# Side-chain edits to a minibinder against a phospholipase A2 receptor lectin domain

The surface this binder covers consists of an exposed β-strand, the loops around it and the helices on either side. It belongs to a C-type lectin domain of the secretory phospholipase A2 receptor from Pongo abelii. The 88-residue minibinder pairs its first strand with the target's strand and lays its third helix alongside.

Target sequence: YQDAEYLFHTFASEWLNFEFVCSWLHSDLLTIHSAHEQEFIHSKIKALSKYGASWWIGLQEERANDEFRWRDGTPVIYQNWDTGRERPVNNQSQRCGFISSITGLWGSEECSVSMPSICK

Starting binder: MASRRAEEEGDFQIIIIRPERSPDDPGRWEEFEETLSVTPDMSLEEALRELEAFYLRLLARSSNPAKVEEFKDGFLRLIRWYLREVNQ

A model of the two together, with the target as the first chain:
Amino acid sequence: YQDAEYLFHTFASEWLNFEFVCSWLHSDLLTIHSAHEQEFIHSKIKALSKYGASWWIGLQEERANDEFRWRDGTPVIYQNWDTGRERPVNNQSQRCGFISSITGLWGSEECSVSMPSICK
Amino acid sequence: MASRRAEEEGDFQIIIIRPERSPDDPGRWEEFEETLSVTPDMSLEEALRELEAFYLRLLARSSNPAKVEEFKDGFLRLIRWYLREVNQ
């Protein structure tokens, strides 16, 4: 967190595109491992909320109806899910995780939806 | 005419934010922030000039120029990808 660099991309695109974008920048889609990191990220995207209410982060379902994992391979210990939005109504597509610029809580959405994103 | 938005987005922005220790108080954290802005109507040459200016600002505030150099190729690929996407 404190020695990390964060790159905020205001251009909205699909989650998978940002996985490539982050890798070009020697980064990964964002992981959040503490309440302090969560508060830092929320404060920044709140100031950028005109670019999007939801921002892609490095959470992905391995398969439909499965656990979310951080894409950089680190364990998901700290969590900040919005109650009931972790797994919305049944869908047949793999889902990806986002953070709300409004509430700071995490949700999931089809990975093909366009959102701004964060690399770490 | 349809009620199309007069202006939706002017710029694509990449904002780098890094928490750093304060030089005046080593126990205190400050934020480094720099922004690269590219608009859809830029030519590749115009966008590359913006990248060069952004890179120089990163170098001026960085104690690790080798790390800043590592980002340069990635930013170049990102700018080319962005301009291709918006000009389809």

All structures and binding effects here are computed, not measured. Each variant is built on and compared with the reference, meaning the best design so far.

## D11N

Binder Asp11, in a loop, only grazes target Thr10. With D11N, binding is expected to stay level with the reference. Asn11 makes a backbone hydrogen bond to target Thr10, apparently worth little, and the edit is not kept.

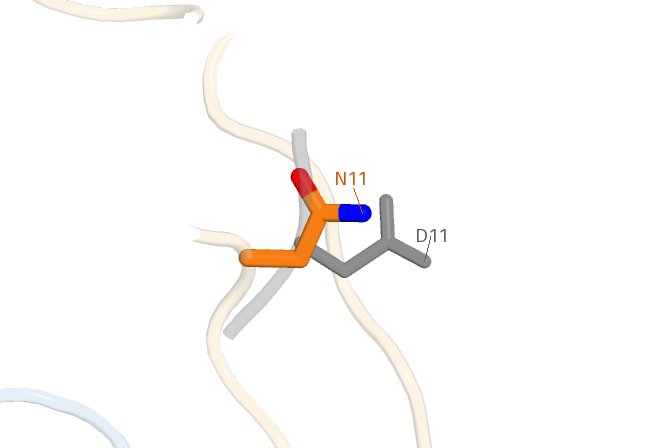
D11N, with no target residue near enough to draw; close-ups show old side chains in gray, new ones in orange and target residues in blue. Here and below, any dashes link polar atoms that lie close in one sampled model; the text goes by what most predictions agree on, which may be fewer bonds.

## R18K+W29S

Binder Arg18, on the first strand, forms a salt bridge with target Glu5, while Trp29, on the second, rests against target Gln2. For this variant, predicted affinity holds steady. Lys18 touches Glu5 without the bridge, and Ser29 makes no lasting contact. Neither lost interaction seems essential in this background, and the reference stays.

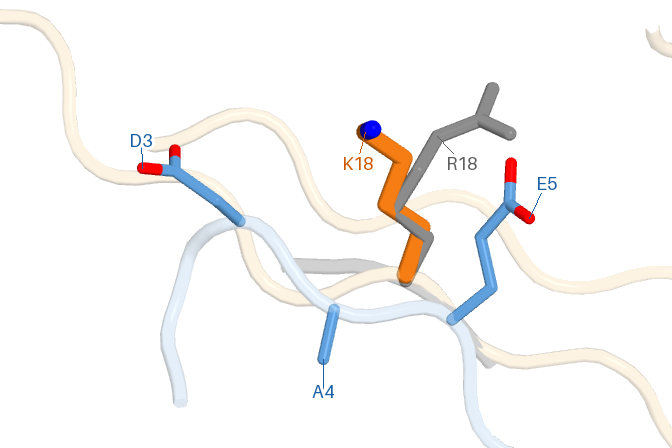
R18K beside target Asp3, Ala4 and Glu5.

## E9M

Binder Glu9, in the first helix, has no stable contact with the target. Under E9M, modelled affinity moves upward. Met9 lies against target Phe11 and forms a backbone-to-backbone hydrogen bond with target Ala12. A nonpolar side chain probably suits that aromatic ring better than a carboxylate, letting the backbones meet. E9M is carried forward.

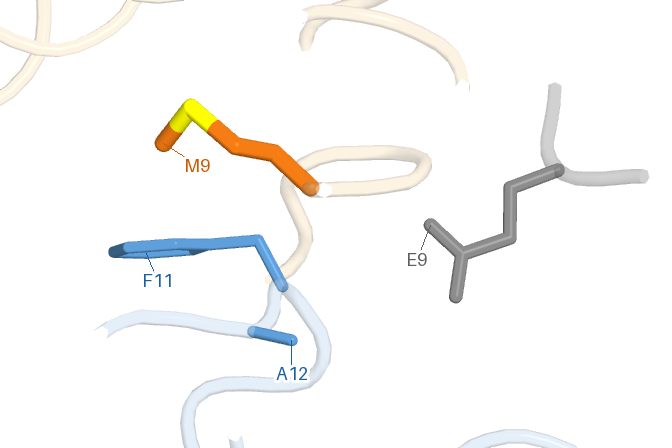
E9M with target Phe11 and Ala12, the old binder laid onto the new pose.

## I16W

Binder Ile16, on the pairing strand, touches target Leu7. I16W is expected to leave the strength of the complex unchanged. Trp16 contacts target Glu5 and Leu7, so the ring fits, but the extra bulk seems to buy nothing. Ile16 stays.

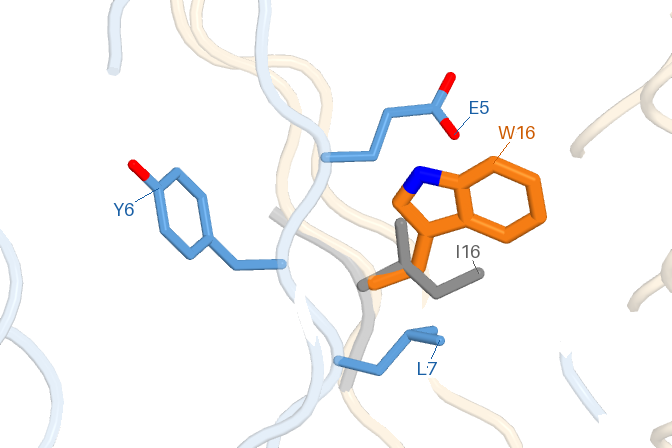
I16W beside target Glu5, Tyr6 and Leu7.

## K67R+F71H

In the binder's third helix, Lys67 forms a salt bridge with target Glu5, and Phe71 leans on target Leu25 and His26. The prediction for this pair is probably a better binder.

Arg67 keeps the bridge and adds hydrogen bonds to the target's Ser27 and His26 backbone. His71 touches target Glu5 and Leu25, hydrogen-bonding to the former and to the latter's backbone. Arginine's branched tip can serve several acceptors at once, which may suit this polar patch, though the variant cannot separate the two edits. Both are carried forward.

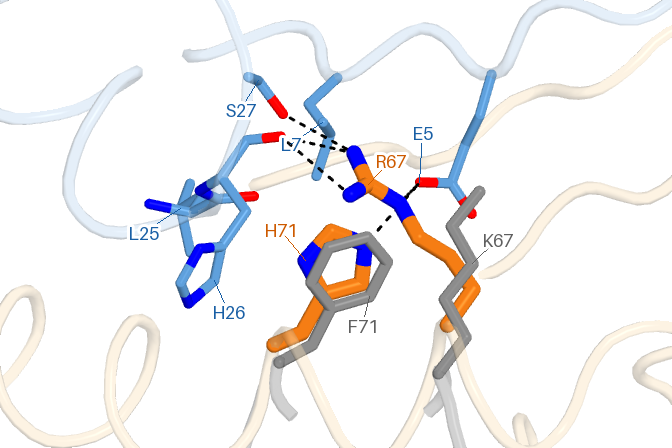
K67R and F71H among target Glu5, Leu7, Leu25, His26 and Ser27.

## I14V

Binder Ile14, on the pairing strand, sits against target Leu7 and His9. Once it is shortened to valine, binding is expected to match the reference. Val14 reaches both partners, suggesting that a smaller β-branched residue suffices. The edit is not kept.

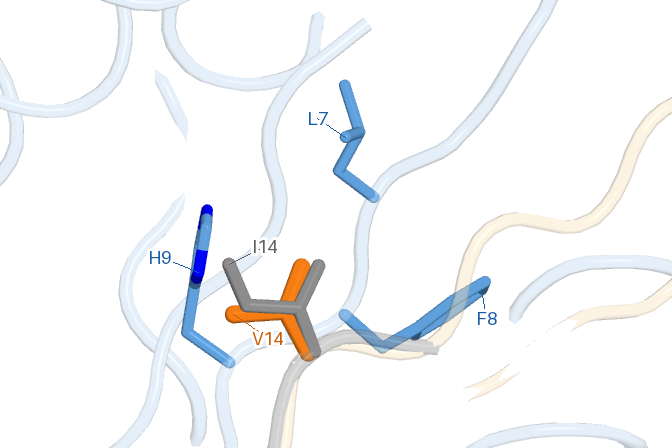
I14V beside target Leu7, Phe8 and His9.

## S37G+H71L

Binder Ser37, on the second strand, has no persistent target contact, whereas His71 hydrogen-bonds to target Glu5 and the Leu25 backbone. For this variant, predicted affinity declines sharply. No reliable bound arrangement emerges, so contacts cannot explain the drop. Glycine might loosen the binder's sheet, but neither edit is tested alone here. Both are dropped.

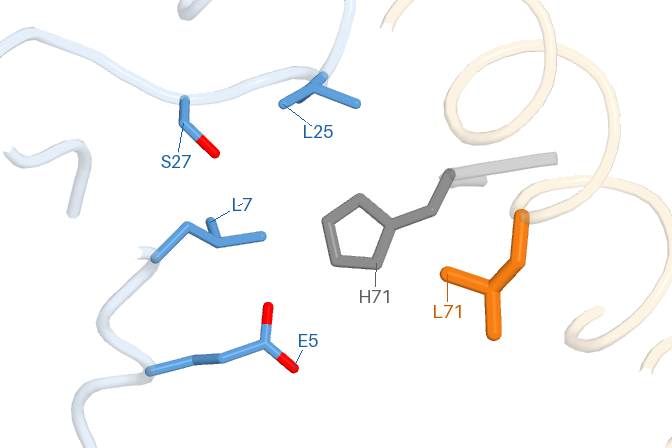
H71L, laid onto the earlier design's pose, with target Glu5, Leu7, Leu25 and Ser27.

## I17P

Binder Ile17 pairs its backbone with target Tyr6 and nestles against target Phe8, Phe40 and Lys44. Under I17P, computed affinity does not move. Proline, which has no amide hydrogen, loses the backbone bond but retains the other three partners. That packing, and a new salt bridge from binder Glu33 to target Lys44, may compensate. Ile17 stays.

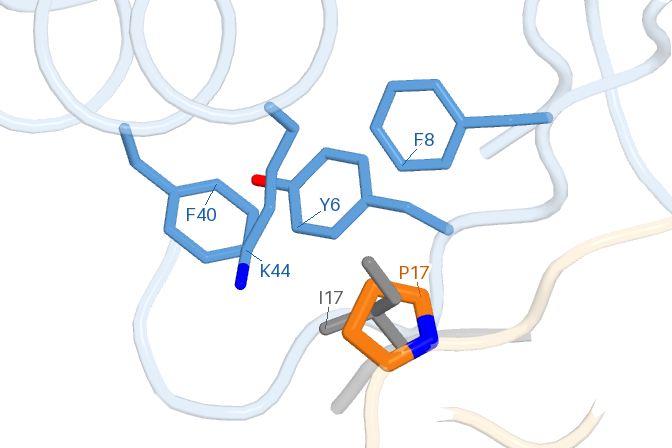
I17P among target Tyr6, Phe8, Phe40 and Lys44.

## I16V+H71L

Binder Ile16 touches target Glu5 and Leu7, and binder His71 hydrogen-bonds to target Glu5 and the Leu25 backbone. These edits are expected to leave the complex about as stable as before, so the reference stands.

Val16 keeps both contacts, while Leu71 retains only packing against target Leu25. The histidine's hydrogen bonds therefore look dispensable, and the earlier sharp drop more likely reflects S37G or its combination with H71L.

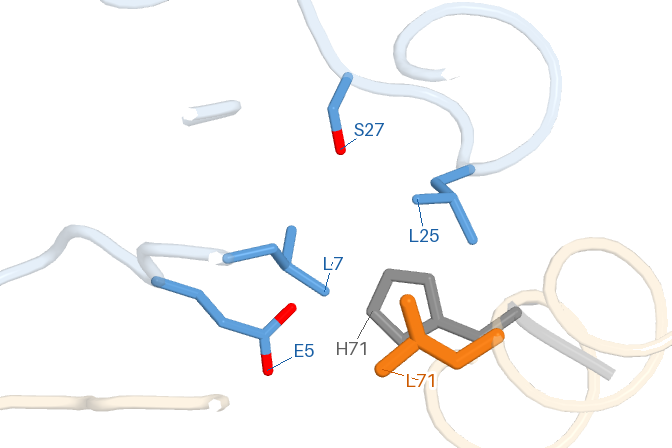
H71L near target Glu5, Leu7, Leu25 and Ser27.

## E70T+Y82W

In the binder's third helix, Glu70 makes a backbone hydrogen bond to target His26, and Tyr82 contacts target Phe11. The modelled verdict is probably a worse binder, and neither edit is kept.

Both new residues preserve those interactions. However, binder Met9 leaves target Phe11, and binder Arg67 loses its bonds to target His26 and Ser27. The larger Trp82 may displace Met9, or β-branched Thr70 may disturb the helix near Arg67.

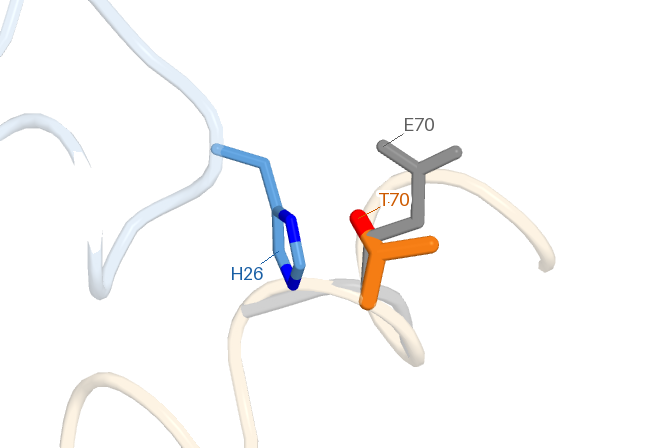
E70T beside target His26.

## F12L+R18W

On the pairing strand, binder Phe12 rests on target Phe11, and binder Arg18 now only brushes target Ala4 and Glu5. With both edits in place, binding is expected to increase over the reference.

Leu12 still meets Phe11, and Trp18 lies against Glu5. Binder Pro19 shifts from target Tyr6 and Phe40 to Asp3 and Ala4, and binder Trp29 also reaches Asp3. The broad indole may help seat the target's N-terminal loop, although Leu12 could equally contribute. Both edits are carried forward.

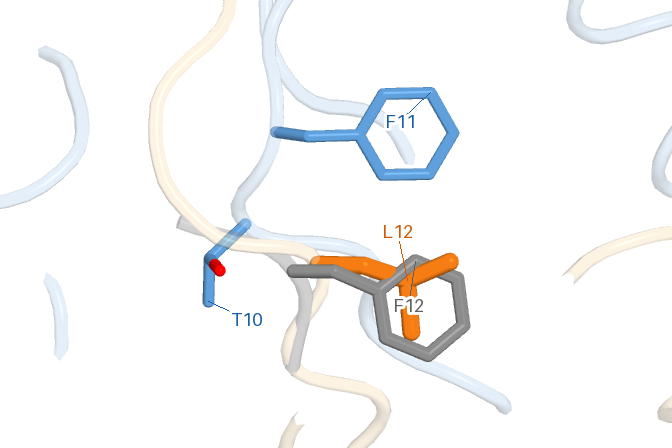
F12L beside target Thr10 and Phe11.

## W29Y+Y82F

Binder Trp29 touches target Gln2 and Asp3, and binder Tyr82 touches target Phe11. For this variant, computed affinity declines. Tyr29 and Phe82 keep the same partners, so the contacts do not explain the loss. The reference is retained.

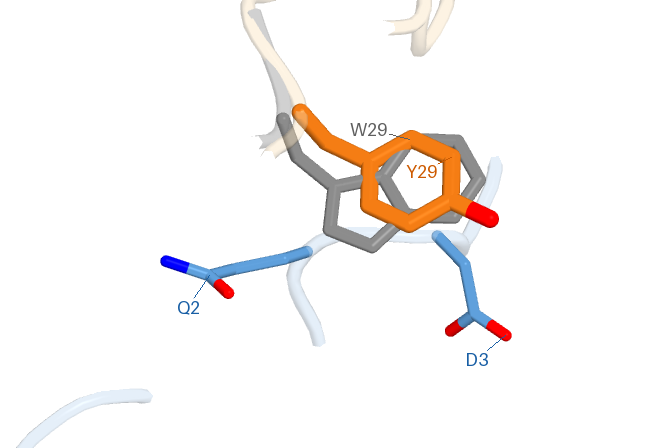
W29Y beside target Gln2 and Asp3.

## P19S

Binder Pro19, at the end of the pairing strand, contacts target Asp3, Ala4 and Glu5. Under P19S, predicted affinity rises. Ser19 itself only skims target Gln2 and Ala4, but binder Trp29 gains a hydrogen bond to Gln2. The benefit may be indirect, with a less constrained backbone letting the neighbours settle. P19S is carried forward.

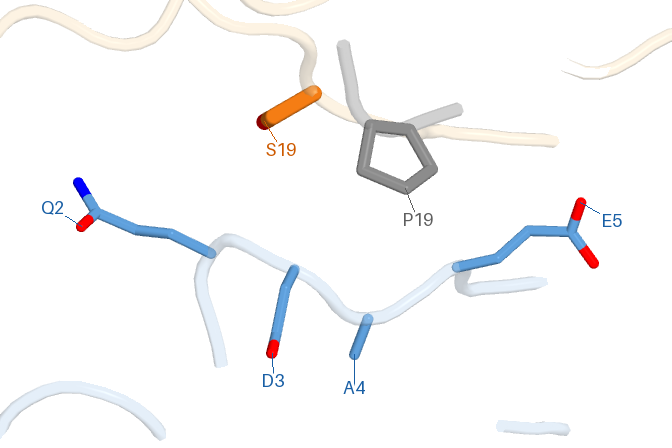
P19S near target Gln2, Asp3, Ala4 and Glu5.

## W29Y+E70N

Binder Trp29 now hydrogen-bonds to target Gln2 and touches Asp3, while binder Glu70 lies against target His26. This pair is expected to weaken the complex and is not kept.

Tyr29 hydrogen-bonds to Asp3 instead, and Asn70 makes a backbone bond to His26. Binder Arg67 loses its bonds to target His26 and Ser27, as it did in the variant containing E70T. That suggests Glu70 helps position Arg67, but W29Y also appeared in a weaker prediction, so either edit could be responsible.

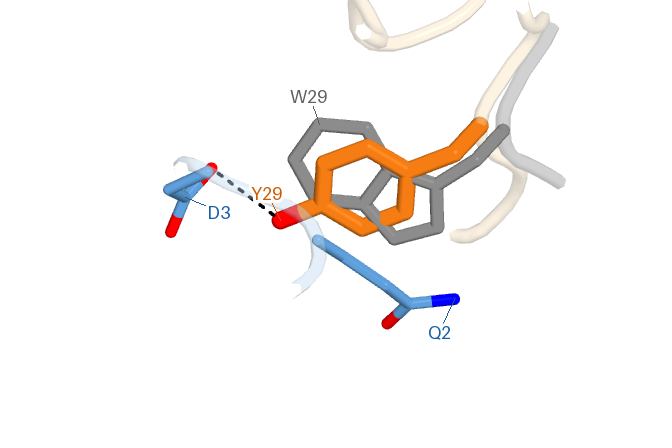
W29Y with target Gln2 and Asp3.

## R67E

Binder Arg67 forms a salt bridge with target Glu5 and hydrogen-bonds to the target's Ser27 and His26 backbone. By prediction, reversing its charge probably gives a worse binder. Glu67 loses those interactions and puts a negative charge beside Glu5, which also parts from binder His71. Repulsion is a likely contributor, and Arg67 stays.

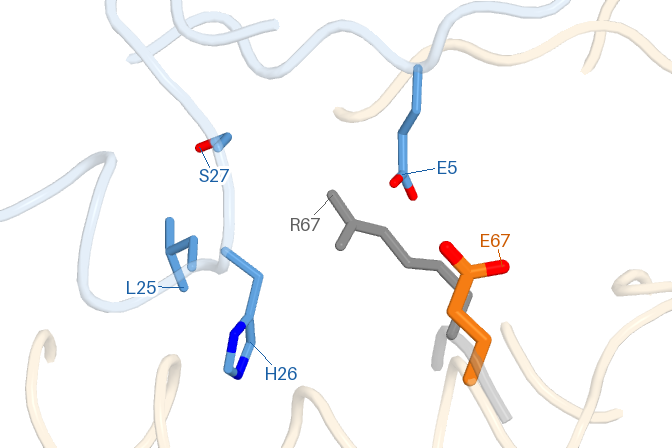
R67E near target Glu5, Leu25, His26 and Ser27.

## I16R+E31K

Binder Ile16 touches target Glu5 and Leu7, while Glu31, on the binder's second strand, forms a salt bridge with target Lys44. Once both are made basic, binding is expected to fall below the reference.

Arg16 bridges to Glu5 and still touches Leu7. Lys31 lies against target Phe40, leaving Lys44 to binder Glu33. Meanwhile, binder Trp29 loses its bond to target Gln2, and binder His71 its packing against Glu5. A positive charge near Lys44 or crowding around Glu5 could be the cost. Neither edit is kept.

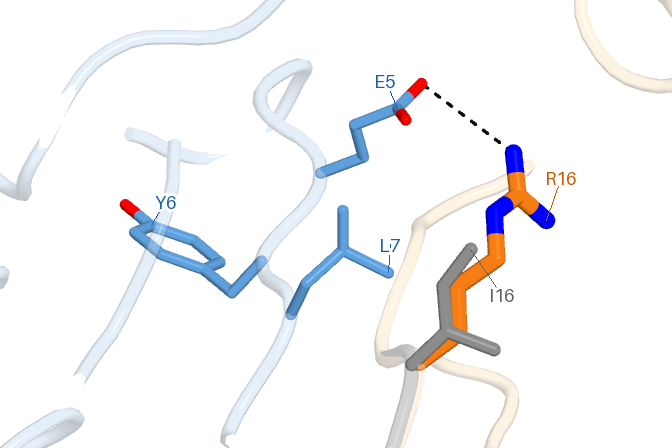
I16R beside target Glu5, Tyr6 and Leu7.

## R67N

Binder Arg67, which links target Glu5, His26 and Ser27, becomes a short, neutral amide. For R67N, modelled affinity declines. Asn67 hydrogen-bonds to Glu5 but supplies neither the salt bridge nor the other two bonds. Avoiding repulsion is apparently not enough, and arginine's charge and reach probably both matter. The reference stands.

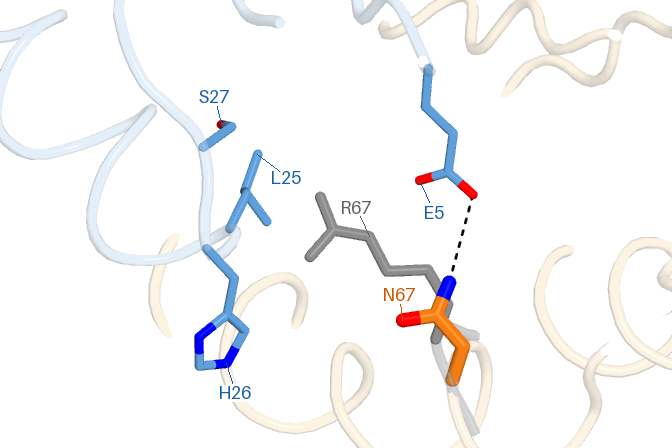
R67N near target Glu5, Leu25, His26 and Ser27.

## F75I

Binder Phe75, in the third helix, spans target Leu7 and Leu25. Under F75I, predicted affinity stays where it is. Ile75 keeps only Leu25, while binder His71 shifts from Leu25 to Leu7, perhaps covering the gap. The edit is not kept.

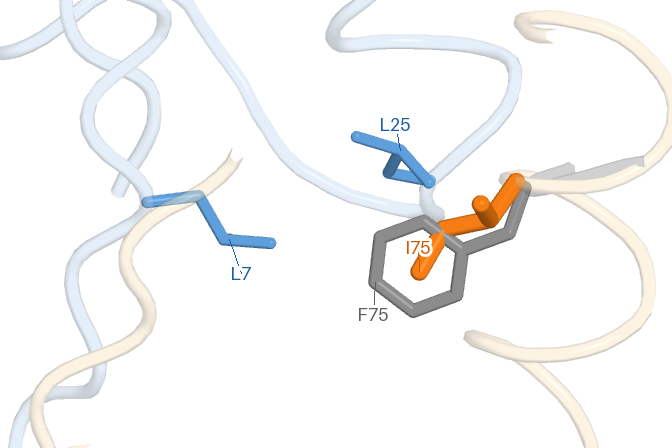
F75I beside target Leu7 and Leu25.

## The best design overall

The best design is the P19S variant, carrying E9M+F12L+R18W+P19S+K67R+F71H. It is predicted to bind far better than the start, and its interface is modelled with confidence.

Final binder: MASRRAEEMGDLQIIIIWSERSPDDPGRWEEFEETLSVTPDMSLEEALRELEAFYLRLLARSSNPARVEEHKDGFLRLIRWYLREVNQ

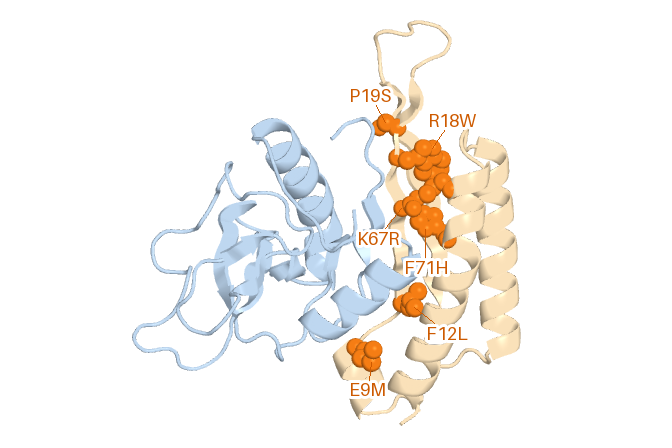
The whole final complex, with the target pale blue, the binder pale orange and side chains that differ from the start as orange spheres.

## What this target wants from a binder

The predictions favor a paired strand flanked by nonpolar packing. Binder Gln13, Ile15 and Ile17 pair with the backbones of target Thr10, Phe8 and Tyr6. Binder Met9, Leu12, Leu78, Trp81 and Tyr82 surround target Phe11, with Leu78 and Trp81 also covering target Trp24. Within that cluster, only methionine at position 9 is shown to help on its own. Binder positions 14, 16, 17 and 75 tolerate the other nonpolar residues tried.

At the patch formed by target Glu5, His26 and Ser27, the predictions favor a long, positive hydrogen-bond donor at binder position 67, namely arginine, while position 71 can take histidine or leucine. Beside the target's N-terminal loop, they favor serine over proline at binder position 19, in a design that also has Trp18 and Trp29.

The predictions argue most directly against an acidic or short neutral residue at binder position 67. Paired edits, where blame cannot be assigned, also suggest keeping binder Trp29, Glu31, Glu70 and Tyr82, and being wary of arginine at 16 and glycine at 37.